# Designing a minibinder for a Luteibacter anthropi DUF1311 domain-containing protein

Target sequence: MWCKSISAVLLFTTILNSSVALAKQSSADRPAEIGLRLSYQECINASGGVNPAMRDCMSVEFAFQDERLNAVYKKLMGTLVAEEKQLLRNEERSWIRHKDAACSAGDEPGQTDEVTAYDCVVIETARRAQELEHRIGK

Starting binder: DDDDEDDALIRLMRMGLEPYRMMLRALRRRDDDDDDDDAARRRDEEAERAYERMRRMSREFLA

Computed backbone of the complex, before any changes:
């Protein structure tokens, strides 16, 4: 049992803080499933919706996810014979077409449209990296 | 070899046109010695040319 001088308030506060922290960790697991870093969401939240600040967050996360995707792509290529390598290149061209269509900012984009498109690219890059990582696991 | 060039082009095209344009805008941001109107105009023109080159490559890559 806790000290009586602090037990009621600290116990209640500690339990609530721990529960909130655990719930926040559990809620963040879905971005972690595709490998988005928690720092990405924290950066976006801290930006206050200001487009240049959001763009900076996206640039940092994209650099990470692009390096991750490139690393797994090279690793997978190293396991493939020439015909399979060409098939993977064709898959990646098709994925790029999909990503460009899904993440299009439209015909006359404003700054908000452009940052929305960039977030889409960050997410799609992380998903593709995960897909290829799972193929190495198989 | 040709396979290495294809893989490098694939990596370049993963970014896409919108993030590339945003990256070019960000590169104008820090210029300690260069803050006159002519220098800013030259950087804008260079960024526009770089963006147009990327647009052409993307079109050819996806053709």
């Amino acid at each position: 049992m806790w000290c009586k001088s602090i037990s009621a308030v600290l116990l209640f506060t500690t339990i609530l803080n721990s529960s909130v922290a655990l719930a926040k960790q559990s809620s963040a697991d879905r971005p972690a499933e595709i490998g988005l870093r928690l720092s990405y969401q924290e950066c976006i939240n801290a930006s206050g919706g200001v487009n240049p600040a959001m763009r900076d967050c996206m640039s940092v996360e994209f650099a990470f996810q692009d390096e991750r995707l490139n690393a797994v792509y090279k690793k997978l290529m190293g396991t493939l014979v020439a015909e399979e390598k060409q098939l993977l290149r064709n898959e990646e061209r098709s994925w790029i077409r999909h990503k460009d269509a899904a993440c299009s900012a439209g015909d006359e984009p404003g700054q908000t449209d452009e940052v929305t498109a960039y977030d889409c690219v960050v997410i799609e890059t992380a998903r593709r990296a995960q897909e290829l990582e799972h193929r190495i696991g198989k | 070899d040709d396979d290495d060039e294809d893989d490098a082009l694939i990596r370049l095209m993963r970014m896409g046109l919108e993030p590339y344009r945003m990256m070019l805008r960000a590169l104008r941001r820090r210029d300690d010695d260069d803050d006159d109107d002519d220098a800013a105009r030259r950087r804008d023109e260079e960024a526009e040319r770089a963006y147009e080159r990327m647009r052409r490559m993307s079109r050819e890559f996806l053709a």

All structures and binding changes here are computed, not measured.

## 1. R14W

Binder R14, in helix 1, touches target L69, W95 and I96 and salt-bridges E92. Is R14W predicted to strengthen or weaken binding?

Prediction: Weaken it. Tryptophan adds target N70 and Y73 but loses E92, suggesting that bulk cannot replace the charge pair. The starting binder remains the parent sequence, the best so far.

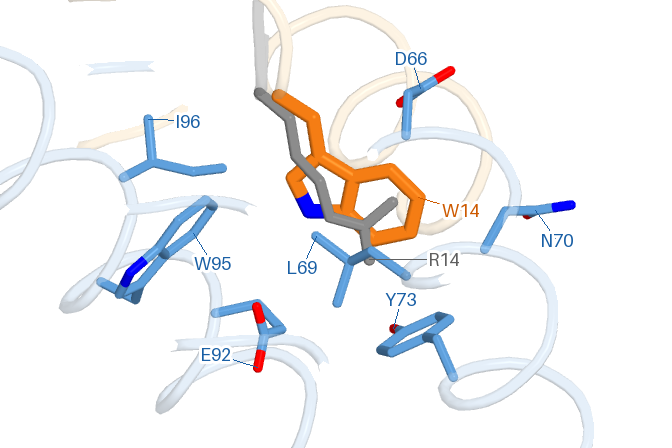
R14W near target E92 and W95, with the old side chain gray, the new orange and target residues blue. The close-ups each come from a single predicted structure, whose polar contacts are dashed; a bond that most other predictions lack is treated as absent in the text.

## 2. M15A

Binder M15, in helix 1, rests against target F62. Weaker or stronger with M15A?

Prediction: Weaker, with no reliable placement on the target. Alanine is probably too short to cover the aromatic ring.

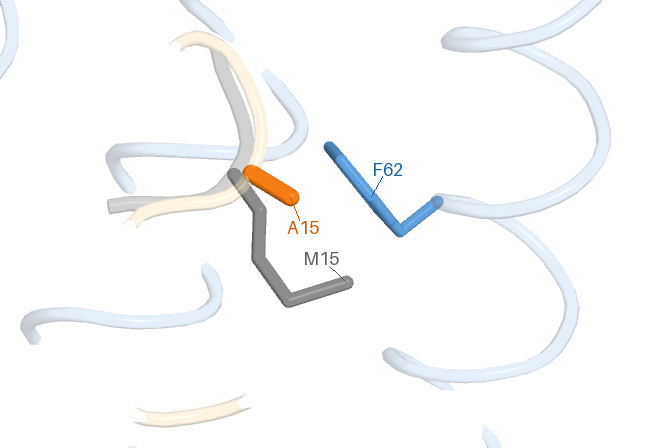
M15A beside target F62.

## 3. D6E/D7T/F61W

Binder D6 grazes target R89 and R93, D7 bonds with Y73 and R89, and helix 3's F61 touches R93 and I96. What would D6E/D7T/F61W do?

Prediction: Binding would probably weaken. E6 salt-bridges target R89 and W61 keeps its neighbors, but T7 trades both partners for K74. That loss may contribute, though nothing isolates it.

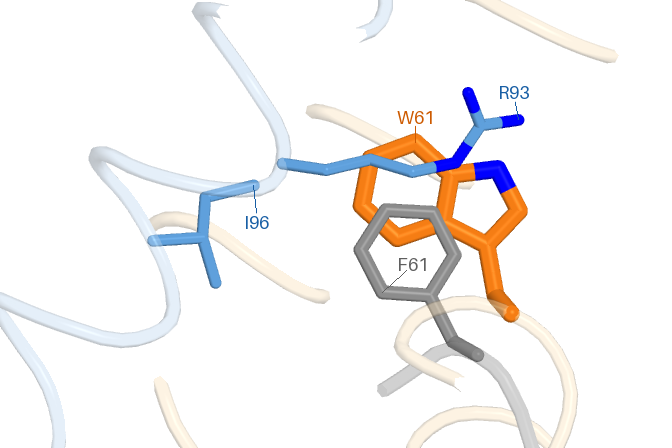
F61W beside target R93 and I96.

## 4. E18V

Binder E18, in helix 2, touches target A105 and A117 and lies near E114. What happens to affinity with E18V?

Prediction: Computed affinity rises sharply. Valine nestles against target E114 and A117, likely replacing repulsion between two acids with nonpolar contact. This becomes the parent sequence.

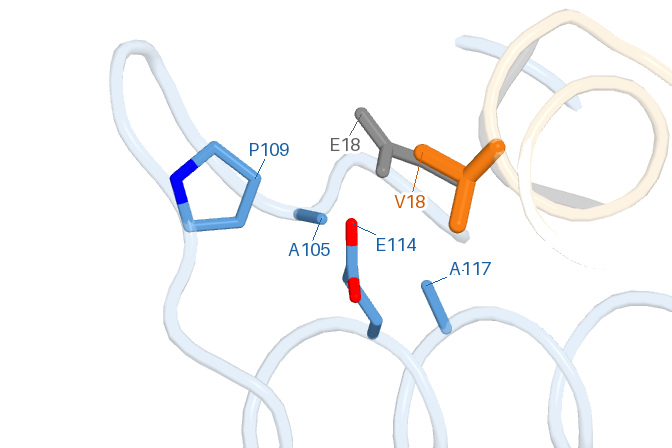
E18V near target E114 and A117.

## 5. M15Q

Back to binder M15, against target F62: is M15Q worth pursuing?

Prediction: No, it is expected to bind worse. Glutamine still touches target F62 and gains a hydrogen bond to D66. As with alanine, the ring probably misses a long nonpolar partner.

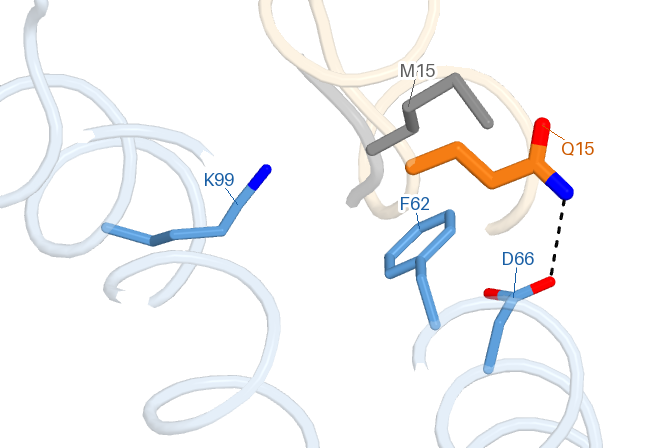
M15Q near target F62 and D66.

## 6. M13A/R14M/M15Q

Binder M13 touches target I96, its backbone bonding to K99; R14 pairs with E92, and M15 covers F62. Does M13A/R14M/M15Q strengthen or weaken predicted binding?

Prediction: It weakens it greatly. The binder shifts, losing position 13's backbone bond and the salt bridges to target E92 and D66. Any of the substitutions could contribute.

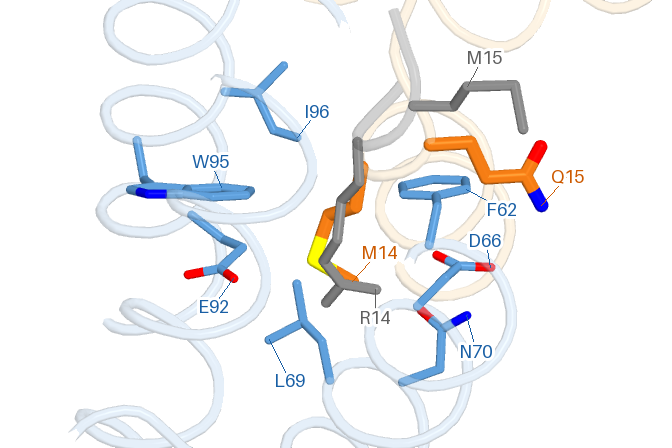
R14M/M15Q near target F62 and E92.

## 7. V18T/M22Q/R25W

Along helix 2, binder V18 touches target E114 and A117, M22 meets R55, E114, V115 and Y118, and R25 salt-bridges E114. Weaker or stronger with V18T/M22Q/R25W?

Prediction: Neither, so the parent sequence stays. T18 touches target A117 and Y118, while W25 only brushes P52 and R55. Q22 hydrogen-bonds to R55 and E114, perhaps offsetting the lost salt bridge.

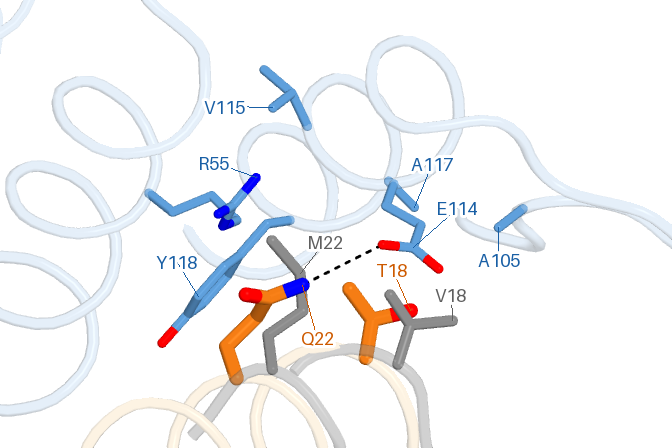
V18T/M22Q near target R55, E114 and Y118.

## 8. D7E/R25N/F61K

Binder D7 holds target Y73 and R89, R25 pairs with E114, and F61 lies against R93 and I96. Suppose we introduce D7E/R25N/F61K: what follows?

Prediction: Binding would likely weaken greatly, and placement becomes uncertain. Asparagine cannot form a salt bridge and lysine may repel target R93, but their effects are inseparable here.

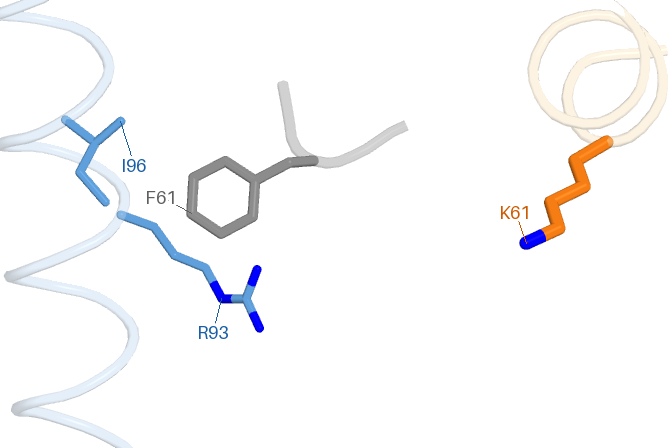
F61K, overlaid on the parent's pose, near target R93 and I96.

## 9. D6G/I10M/R11W

In helix 1, binder D6 skims target R89 and R93, I10 touches R89 and E92, and R11 salt-bridges D66. How does affinity respond to D6G/I10M/R11W?

Prediction: Modelled affinity falls steeply, without a trustworthy complex. Tryptophan cannot keep the charge pair, and glycine may loosen the helix.

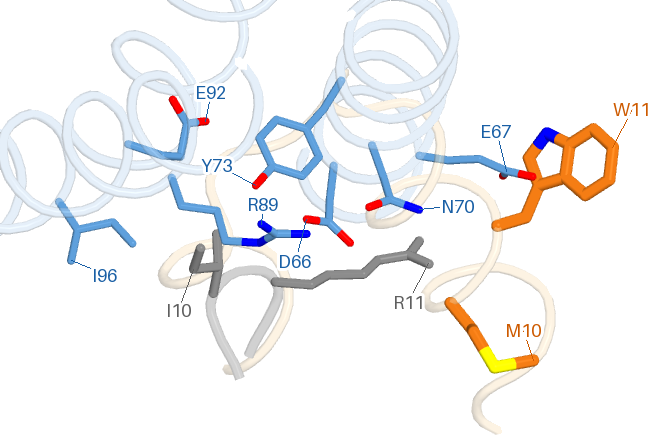
I10M/R11W, overlaid on the parent's pose, near target D66 and R89.

## 10. D7E/R11A/R14V

Binder D7, R11 and R14 salt-bridge target R89, D66 and E92, respectively. Is D7E/R11A/R14V worth pursuing?

Prediction: No, expected binding is far worse, with no settled arrangement. Removing both arginines plausibly leaves two target acids unpartnered.

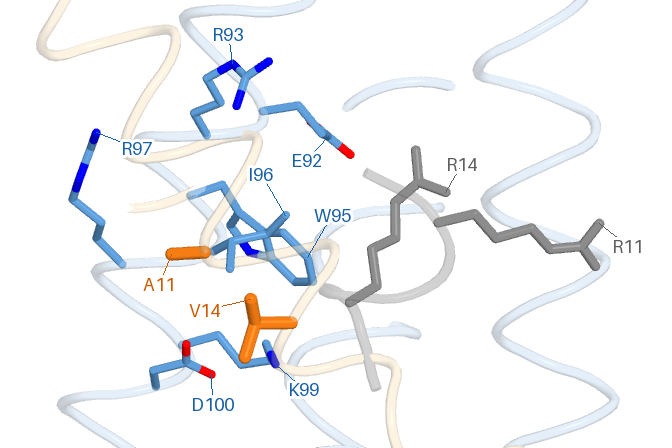
R11A/R14V, overlaid on the parent's pose, near target E92 and W95.

## 11. D7F/P19E/A26V

Binder D7 engages target Y73 and R89; in helix 2, P19 touches Y118 and V121, and A26 grazes R55. Will D7F/P19E/A26V strengthen or weaken predicted binding?

Prediction: Weaken it greatly, leaving the docking unresolved. Possible causes include losing D7's charge and placing glutamate against a nonpolar patch.

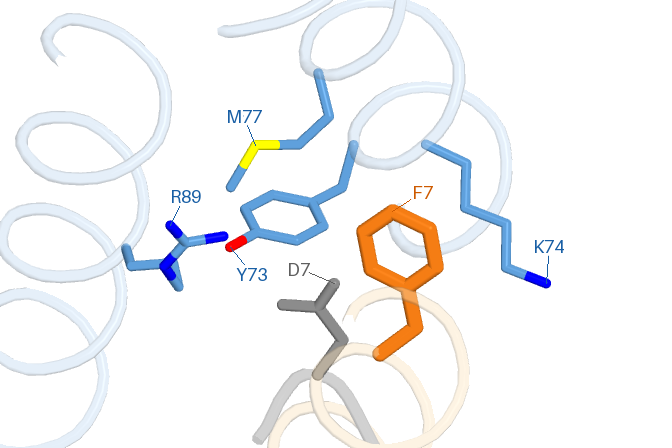
D7F near target Y73 and R89.

## 12. D6E/P19M/R29G

Binder D6 brushes target R89 and R93, P19 meets Y118 and V121, and helix 2's R29 has no lasting partner. Weaker or stronger with D6E/P19M/R29G?

Prediction: About the same, so it is not kept. E6 bonds with target Q86 and R93, and M19 adds F62. However, binder M22 loses target V115 and F61 loses I96, perhaps cancelling the gains.

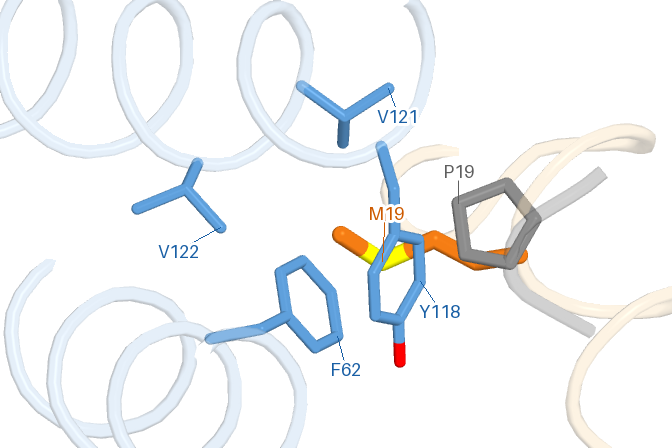
P19M near target F62, Y118 and V121.

## 13. D3W/R14W/M15L

Binder D3, in helix 1, salt-bridges target R89, R14 pairs with E92, and M15 touches F62. What would D3W/R14W/M15L do?

Prediction: Binding would probably drop sharply; no dependable complex emerges. Two salt-bridging side chains disappear, and R14W was already unfavorable alone. Leucine's own effect is unknown.

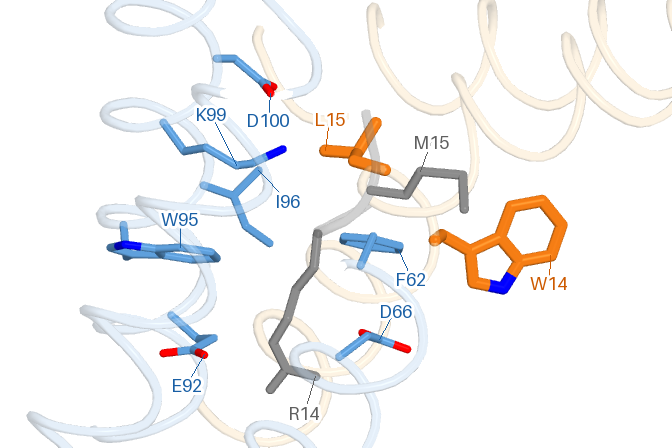
R14W/M15L, overlaid on the parent's pose, near target F62 and E92.

## 14. D7W/V18R/L62Y

Binder D7 contacts target Y73 and R89, V18 touches E114 and A117, and helix 3's L62 meets R97. What happens to affinity with D7W/V18R/L62Y?

Prediction: Computed affinity plunges, and the binder's position is unclear. Three larger side chains may crowd the interface, while D7's charge is lost.

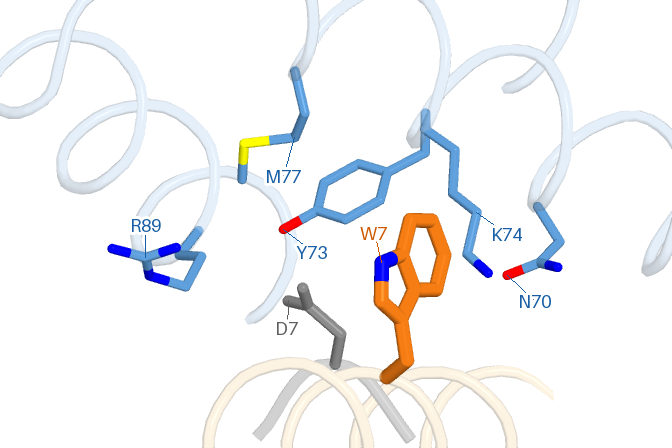
D7W near target Y73 and R89.

## 15. M13A

Binder M13 leans on target I96, its backbone hydrogen-bonding to K99. Is M13A alone worth pursuing?

Prediction: No, it is expected to bind far worse. A13 still touches target I96, but the backbone bond vanishes and binder F61 loses I96. Alanine has the same backbone, so the cause may be a subtle repositioning.

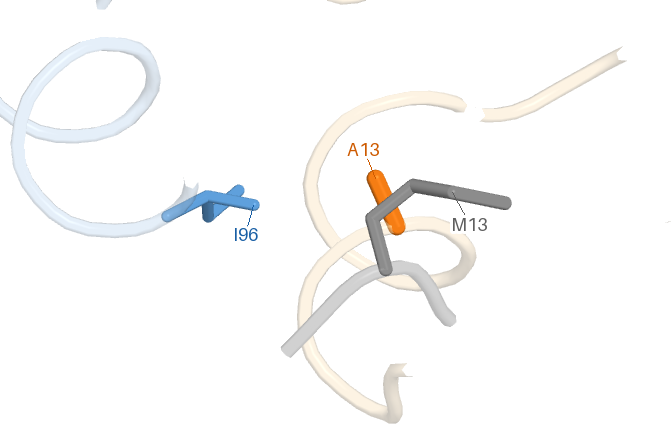
M13A beside target I96.

## 16. M13A/P19A/M54Y

Binder M13 contacts target I96 and K99, P19 touches Y118 and V121, and helix 3's M54 has no regular target contact. Is M13A/P19A/M54Y predicted to strengthen or weaken binding?

Prediction: Strengthen it, making this the parent sequence. A13 only grazes target I96, A19 meets F62, and Y54 still has no steady partner. Binder V18 gains target V121, R14 bonds to N70, and M15's backbone now bonds to K99, although D7 loses Y73. Replacing proline may let the helices reseat and compensate for M13A, but neither P19A nor M54Y is tested alone.

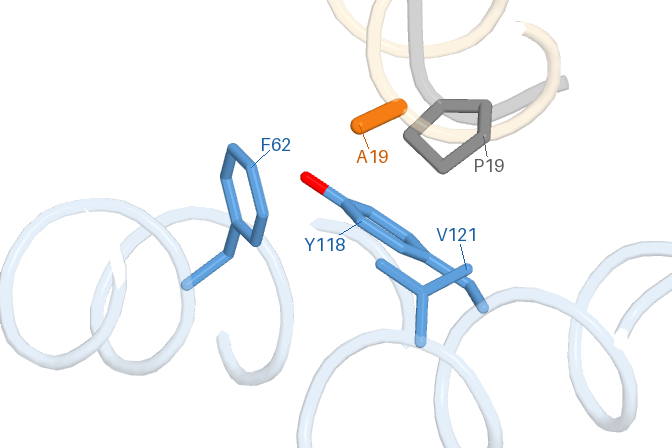
P19A near target F62, Y118 and V121.

## 17. I10M/L17M/F61I

Binder I10 touches target R89 and E92, the backbone of helix 2's L17 bonds to D100, and F61 meets R93. Weaker or stronger with I10M/L17M/F61I?

Prediction: Much weaker, with no convincing fit. All three stay nonpolar, so shape may matter, but the contacts offer no explanation.

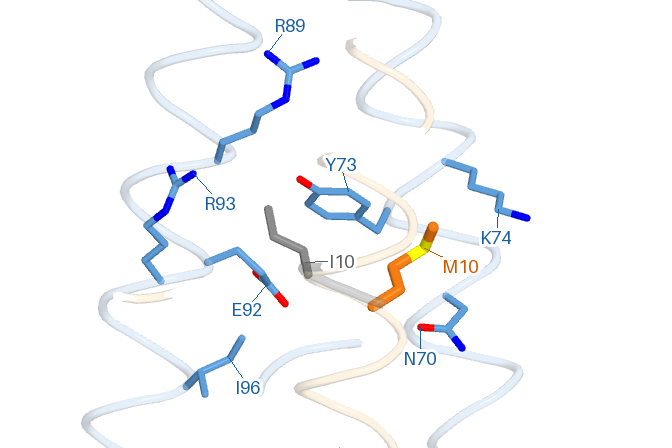
I10M near target R89 and E92.

## 18. D6H/A13W/F61Q

Binder D6 skims target R89 and R93, A13 brushes I96, and F61 rests against R93. Suppose we introduce D6H/A13W/F61Q: what follows?

Prediction: Binding would likely weaken greatly, and the geometry is uncertain. Tryptophan may crowd target I96, while glutamine gives up an aromatic surface.

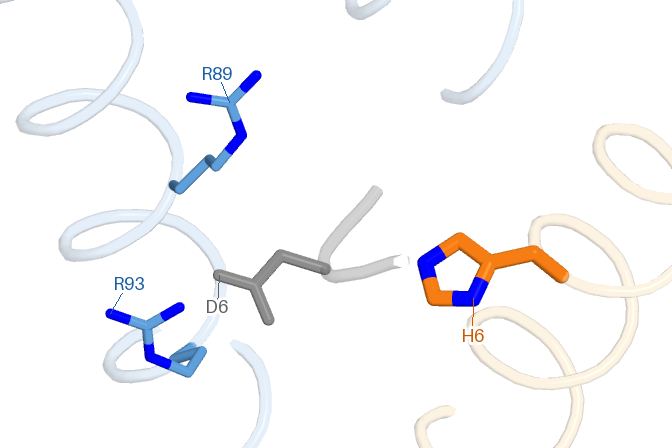
D6H, overlaid on the parent's pose, near target R89 and R93.

## What the target wants

The best design is variant 16, carrying M13A/E18V/P19A/M54Y. Its modelled interface is confident, and its predicted binding is far better than the starting binder's.

Final binder: DDDDEDDALIRLARMGLVAYRMMLRALRRRDDDDDDDDAARRRDEEAERAYERYRRMSREFLA

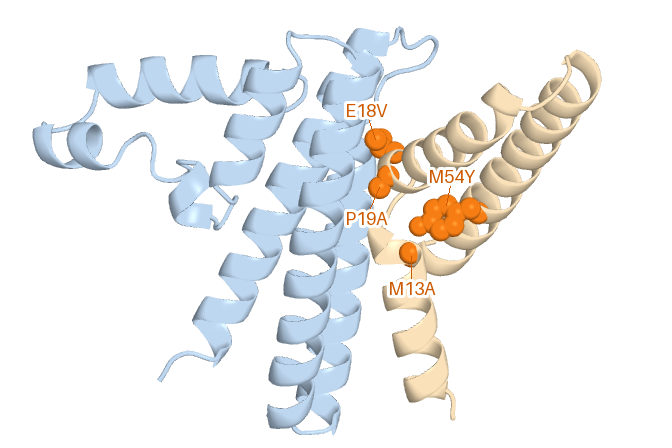
The final complex, target pale blue and binder pale orange, with changed side chains as orange spheres.

The predictions favor complementary charges along binder helix 1: D7 for target R89, R11 for D66, and R14 for E92. Only R14 is tested alone. They also favor methionine at binder position 15 against target F62, and a compact, uncharged residue at 18, with valine meeting target A117, Y118 and V121.

Binder I10, against target R89 and E92, and F61 and L62, along R93, I96 and R97, supply nonpolar contact that seems worth keeping. Binder positions 19, 22 and 25 appear more flexible, at least in combination.

The predictions argue against an acid at binder position 18, shortening M15 or making it polar, and trading salt bridges for aromatic bulk. Alanine at 13 is favored only together with P19A/M54Y, so judge each substitution in the sequence that carries it.